# Fitting a nanobody to a strand edge and its flanking helices

How can a binder cover greasy side chains, pair with exposed backbone and accommodate nearby charges all at once? That is the problem posed by this site on bacterial 6-carboxy-5,6,7,8-tetrahydropterin synthase.

Target: MYISTKRFTGYPCTHRQWRDEGHCRFVHGYSREFSFWFKAKTLDEKGWVMDFGGFKEFKTFLDDTFDHTFLANADDPELPLFEEMHKKGIVKLRVLESVGMEGTSKFLHQKMNEYLDKKTGGRVYCFRVETRENEKNSGLYEEDKSGFSAV

Starting nanobody: QVQLQESGGGLVQAGGSLRLSCAASGRSFSDYTMGWYRQAPGKEREFVATIFRSGTTKYADSVKGRFTISRDNAKNTVYLQMNSLKPEDTAVYYCAAFVLLIGDSSGYSTRGVDYWGQGTQVTVSS

The two are predicted to dock like this:
């Protein structure tokens, strides 16, 4: 089993944890970073798990989702206000079911594996994603897949 | 990959009702937010309604109070109940699967959609 990694950096976005009773309930921002762990049973013809120059379309998706955007929970009671802010050009609204680091990692795990299925026909699998909010904190999502499971 | 197939379209008089269905096959349906978009002749495809995996719903202003979206995860099916239909509701209705909504000036952009159905025609006569 071969493993390789890719990191994408420089994603300034804002969000809030509307259920939080502390300061995370206020809108705040981080320059998010995303790390992906890939595995494959075989290398490609160049001896790689994945050609890292081949992530152009995925990077475009990350840029559209996380670059200068406001991430709102689908169930945030203030969503109508955020929709108005978007209409007035104040935010670039993106609505997700989870906007925290762990939920973003699960979201990106799904999106990356959809991408890899199309690009590699299932030869490459992403088993772990990390969303980092700063140098101290991150959230991870990890999921095993049949035929790629570790001991 | 997800394949989506709509049904239940047709011709109906103004004030009438229709129920659209969208059957999903392939990947787990429960991993996606589901929605409906529509496209009238000569116009761009526009957001109609969405139902998140949590069951939370959102509607375009033009259909609020008249349309109801629902989902049945056991049957891999999403529904659009359309009541009090108007001639301006005439369009091809598309089922959509996605995990992200992108705001735009008309509501929610088609750019966020991962998978589309083939569409079903709804025609509302005056």

All structures and binding effects here are computational predictions, not measurements. Numbering runs sequentially along each chain, without an antibody scheme. Each variant mutates the incumbent, the best binder so far.

## The strand edge and its surroundings

Q: With Gly103Pro in CDR3, is the binder predicted to become less sticky?

A: No, stickier, and the mutation is kept. Proline lacks an amide hydrogen and loses glycine's backbone bond to target Leu93, but packs against Leu93 and His86 and hydrogen-bonds to His86 through its backbone. The added packing probably outweighs the loss.

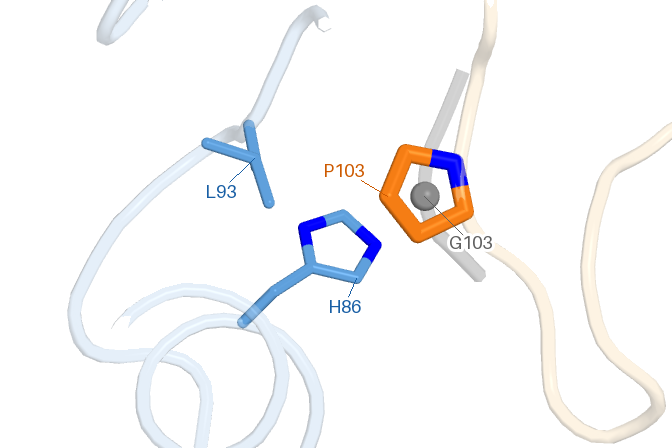
Gly103Pro beside target His86 and Leu93, with the old residue gray, the new orange and the target blue. Here and below, any dashes link polar atoms that lie close in one sampled model; some don't hold up in repeat predictions, and the text doesn't count them.

Q: Does modelled binding survive Lys58Arg and Val99Leu intact?

A: Yes, it improves, and both carry forward. In CDR2, Arg58 preserves the salt bridge to target Glu83. In CDR3, the longer Leu99 reaches target Gln110 as well as Phe107. Either mutation could be responsible.

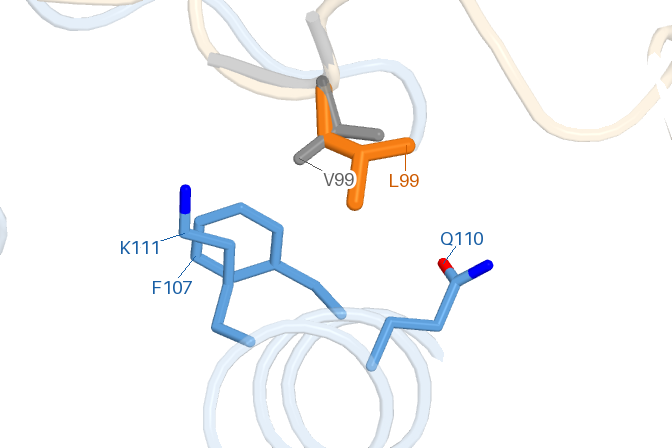
Val99Leu with target Phe107, Gln110 and Lys111.

Q: Is binding predicted to be better with Arg27Asn, Ser54Lys, Leu101Tyr and Ile102Asp?

A: No, far worse. Asn27 loses only a marginal contact, Tyr101 keeps the backbone pairing with target Val95, and Lys54 and Asp102 gain salt bridges to target Asp75 and Arg94, respectively. Lys54 also nears the like-charged target Arg19, but the contacts do not readily explain so large a drop.

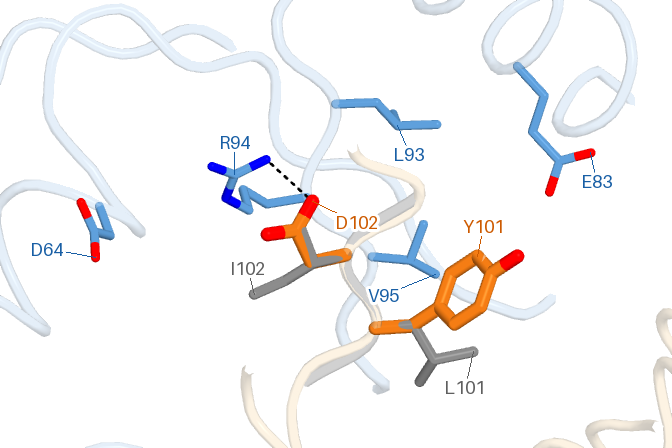
Leu101Tyr and Ile102Asp near target Leu93, Arg94 and Val95.

Q: Is the Thr33Ser variant expected to bind more tightly than the incumbent?

A: No, about as tightly, so Thr33 stays. Either CDR1 hydroxyl hydrogen-bonds to target Glu97, suggesting that the methyl group matters little.

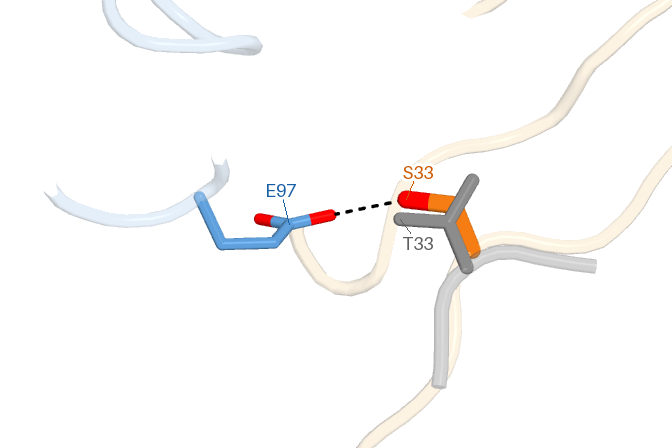
Thr33Ser beside target Glu97.

## The flanking helices and rim

Q: With Leu99Pro and Tyr115Trp, does the modelled binder become less sticky?

A: Yes, much less. Pro99 loses target Gln110, neighboring Leu100 loses target Phe107, and Trp115 only grazes target Glu114, where tyrosine packed and hydrogen-bonded. Proline may distort CDR3, though its effect is not isolated.

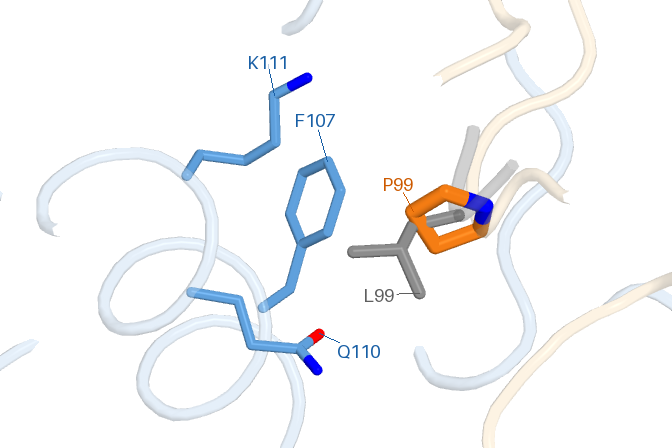
Leu99Pro with target Phe107, Gln110 and Lys111.

Q: Does predicted binding survive Tyr108Asn intact?

A: No, it weakens. This CDR3 tyrosine hydrogen-bonds to Glu83 on a target helix. Asparagine makes no lasting contact, probably because it is too short.

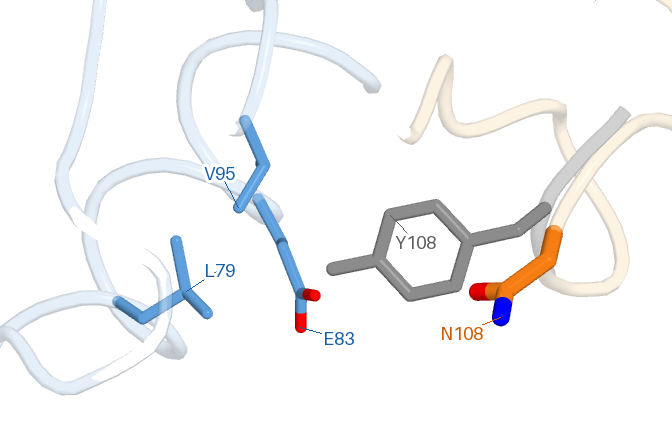
Tyr108Asn near target Leu79, Glu83 and Val95.

Q: Do Thr33Ser and Thr56Val give better computed binding?

A: No, about the same, and neither is adopted here. Ser33 retains the bond to target Glu97. In CDR2, Val56 rests against target Asp75, which threonine only brushed, without evident benefit.

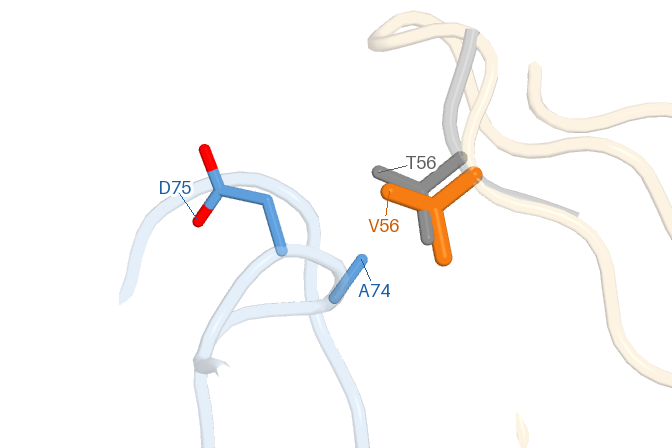
Thr56Val beside target Ala74 and Asp75.

Q: Is the Asp31Glu variant predicted to hold on more tightly?

A: No, about as tightly, so Asp31 remains. The longer CDR1 acid forms a salt bridge with target Lys106, but the cost of shedding water may cancel the attraction.

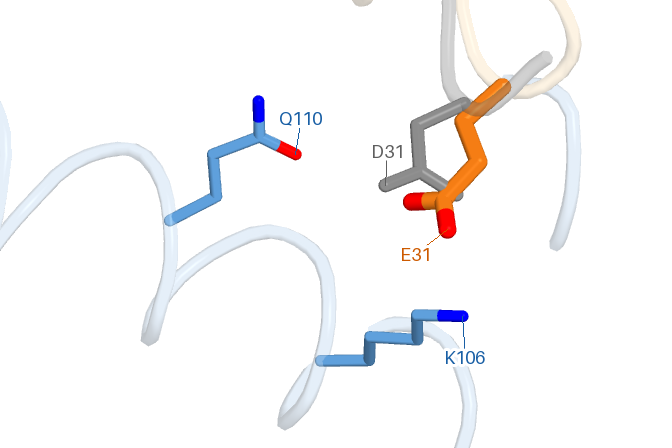
Asp31Glu near target Lys106 and Gln110.

## The hydrophobic patch and its charged border

Q: Are Phe52Met and Leu100Phe expected to make the binder less sticky?

A: Yes, far less. In CDR2, Met52 gives up target Leu79 and Val95 while gaining Glu97. In CDR3, Phe100 trades target Thr65 and Arg94 for Phe61. Both stay hydrophobic, so shape may be the difficulty at either position.

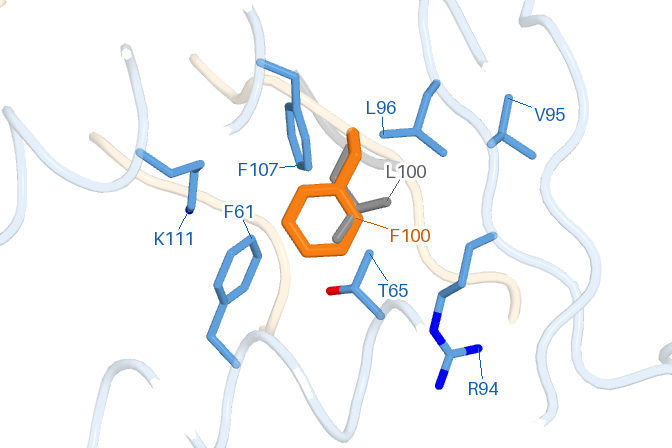
Leu100Phe among target Phe61, Thr65, Arg94, Leu96 and Phe107.

Q: Does computed binding survive Leu100Met?

A: Yes, essentially unchanged, so leucine stays. Flexible methionine reproduces its contacts with target Thr65, Arg94, Leu96 and Phe107, apparently filling the same space.

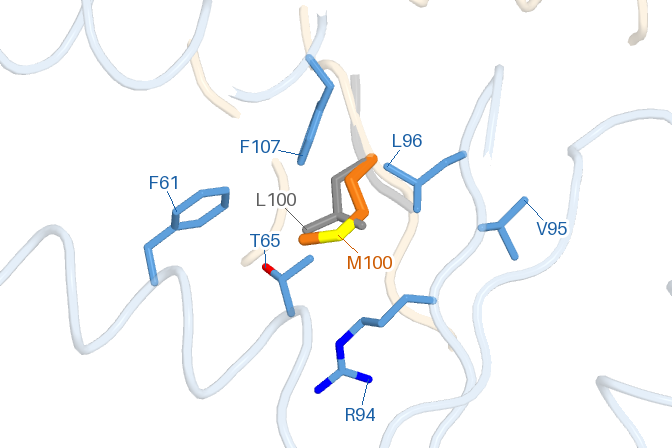
Leu100Met among target Thr65, Arg94, Leu96 and Phe107.

Q: Is modelled binding better with Arg53Pro, Arg58Phe, Leu99Asn and Arg111Gly?

A: No, worse. Replacing the arginines removes, in order, a backbone hydrogen bond to target Glu97 and salt bridges to target Glu83 and Asp64. Phe58 meets target Ala74 and Leu79, and Asn99 hydrogen-bonds to target Gln110, but these gains seem insufficient.

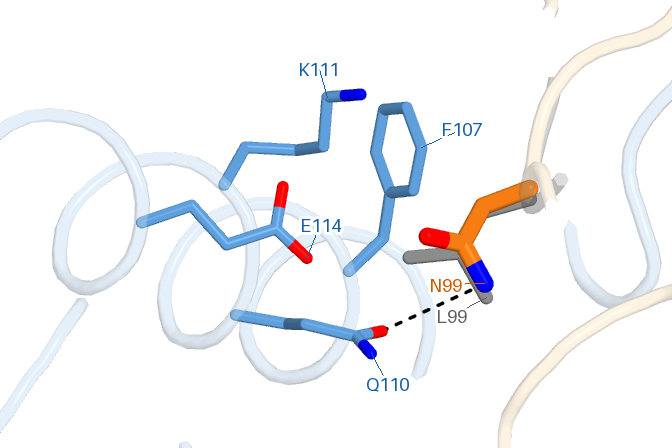
Leu99Asn near target Phe107, Gln110 and Lys111.

Q: Do Leu100Tyr and Tyr115Phe tighten predicted binding relative to the incumbent?

A: No, they loosen it. Like phenylalanine, Tyr100 reaches target Phe61 and abandons Thr65 and Arg94. Phe115 still lies against target Glu114 but has no hydroxyl to bond with it. Either change could hurt.

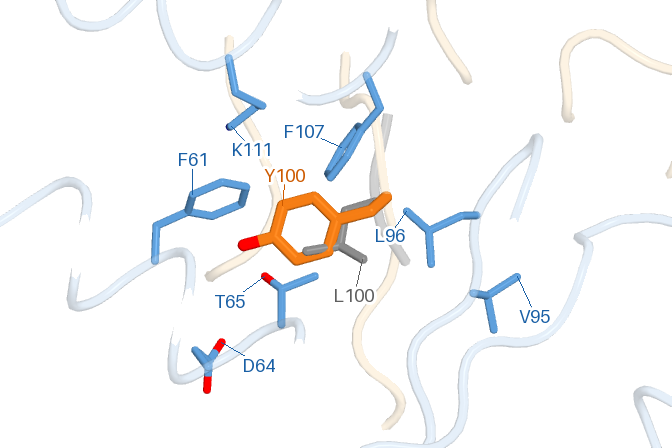
Leu100Tyr among target Phe61, Thr65, Leu96 and Phe107.

Q: With Phe52Ile, Leu99Met, Leu100Ile and Tyr108His, is the binder predicted to be less sticky?

A: Yes, less sticky. Met99 adds contact with target Lys111, but Ile52 loses target Leu79 and Val95, Ile100 loses target Leu96 and Phe107, and His108 misses target Glu83. Isoleucine's earlier branch may fit poorly at 100, though the blame cannot be apportioned.

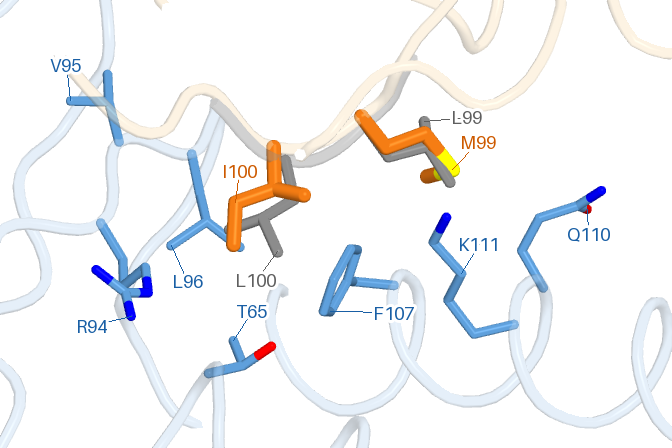
Leu100Ile and Leu99Met near target Leu96, Phe107 and Lys111.

Q: Does modelled binding come through Arg53Tyr and Leu99Ser intact?

A: No, it weakens. Tyr53 keeps the backbone bond to target Glu97 but no longer packs against it. Ser99 still touches target Phe107 and swaps packing on Gln110 for a hydrogen bond. As with asparagine, a polar group may be a poor substitute for leucine's bulk.

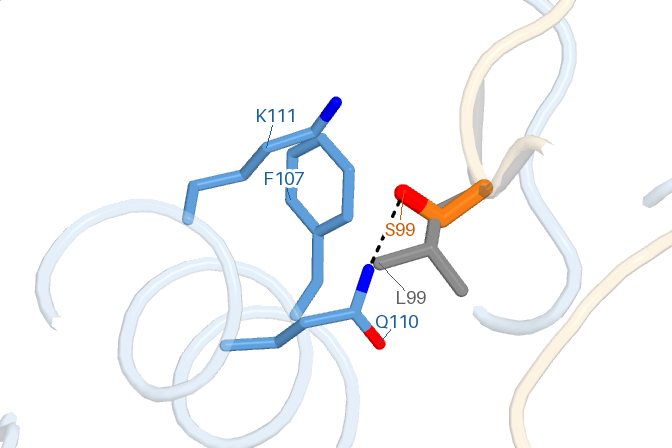
Leu99Ser with target Phe107, Gln110 and Lys111.

Q: Is binding expected to be better with Ile102Lys?

A: No, worse. Lys102 still lies against target Arg94 and gains a salt bridge to target Asp64, but binder Arg111 loses its own bridge there. The lysine seems merely to displace an existing partner while sacrificing a nonpolar side chain.

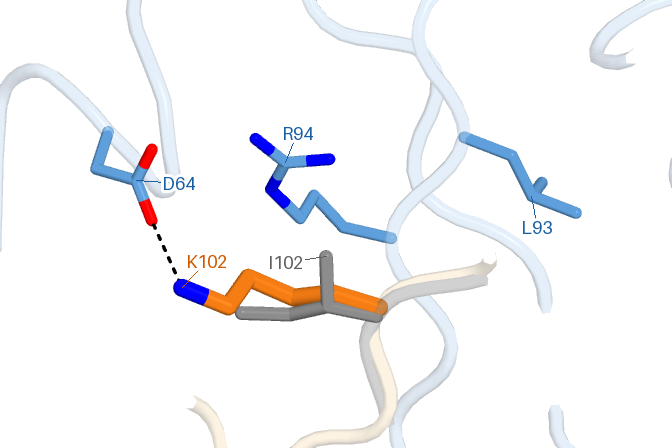
Ile102Lys near target Asp64, Leu93 and Arg94.

## Around target His86 and the periphery

Q: Is the variant with Thr56Val, Pro103Ala, Asp104Thr and Ser105Arg predicted to bind more tightly than the incumbent?

A: Yes, more tightly, and all four are kept. Ala103 packs like proline, bonds through its backbone to target His86 and restores the backbone pairing with target Leu93. It plausibly combines the advantages of glycine and proline, but is not tested alone.

Val56 meets target Asp75, while Thr104 and Arg105 only skim the helix bearing target His86. Elsewhere, binder Arg58 gains packing against target Leu79 and Pro80, and framework Asp61 gains a salt bridge to target Lys87.

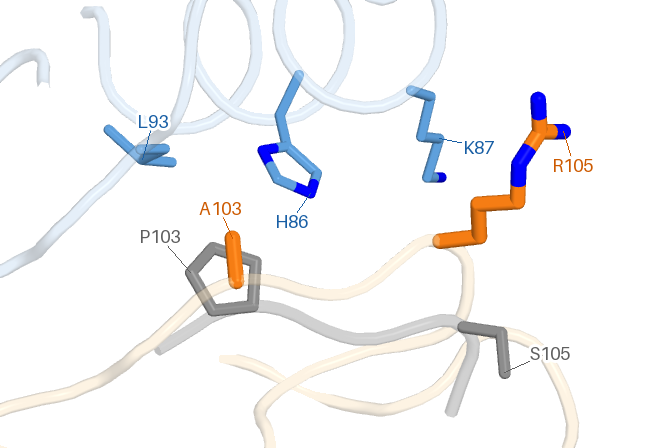
Pro103Ala and Ser105Arg beside target His86, Lys87 and Leu93.

Q: Do Thr33Ser, Thr104Asp, Thr110Ala and Val113Ile make the modelled binder less sticky?

A: No, about equally sticky, and the incumbent stands. Ser33 hydrogen-bonds to target Glu97, residue 104 still only grazes target His86, and residues 110 and 113 make no stable target contact before or after.

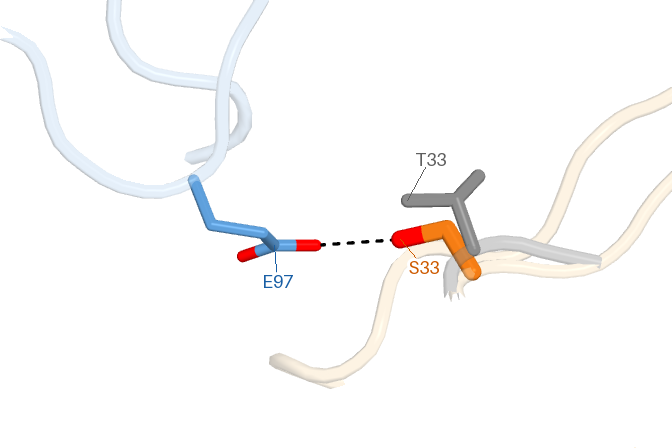
Thr33Ser with target Glu97.

## The whole interface

The best design carries Thr56Val, Lys58Arg, Val99Leu, Gly103Ala, Asp104Thr and Ser105Arg. It is predicted to bind far better than the starting nanobody, with a confidently modelled interface.

Final nanobody: QVQLQESGGGLVQAGGSLRLSCAASGRSFSDYTMGWYRQAPGKEREFVATIFRSGVTRYADSVKGRFTISRDNAKNTVYLQMNSLKPEDTAVYYCAAFLLLIATRSGYSTRGVDYWGQGTQVTVSS

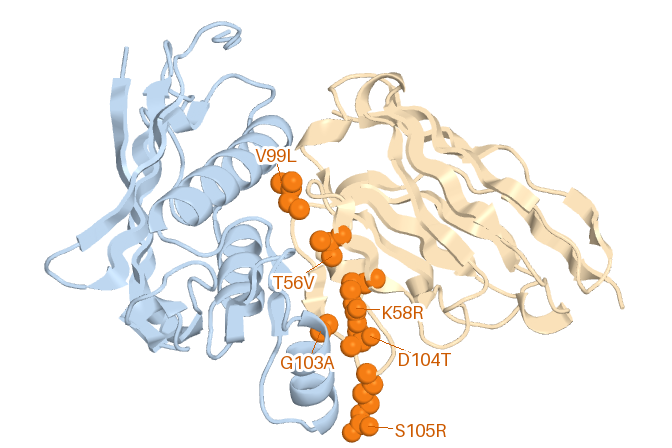
The final complex, with the target pale blue, the binder pale orange and side chains that differ from the start as orange spheres.

The predictions favor a CDR3 whose backbone pairs with target Val95 and Leu93 through binder positions 101 and 103, with nonpolar isoleucine between them and a small residue that both packs and hydrogen-bonds at 103. Against target Phe107, they favor leucine at 99 and leucine or methionine at 100.

Around this core, the favored binder keeps Phe52 on target Leu79 and Val95, Tyr108 and Arg58 on target Glu83, Arg53 on target Glu97, and Arg111 on target Asp64.

The clearest things to avoid are asparagine at binder position 108 and lysine at 102. Combined mutations also cast doubt on aromatics or isoleucine at 100, and on proline or small polar residues at 99. An added salt bridge is not by itself a reason to expect tighter binding.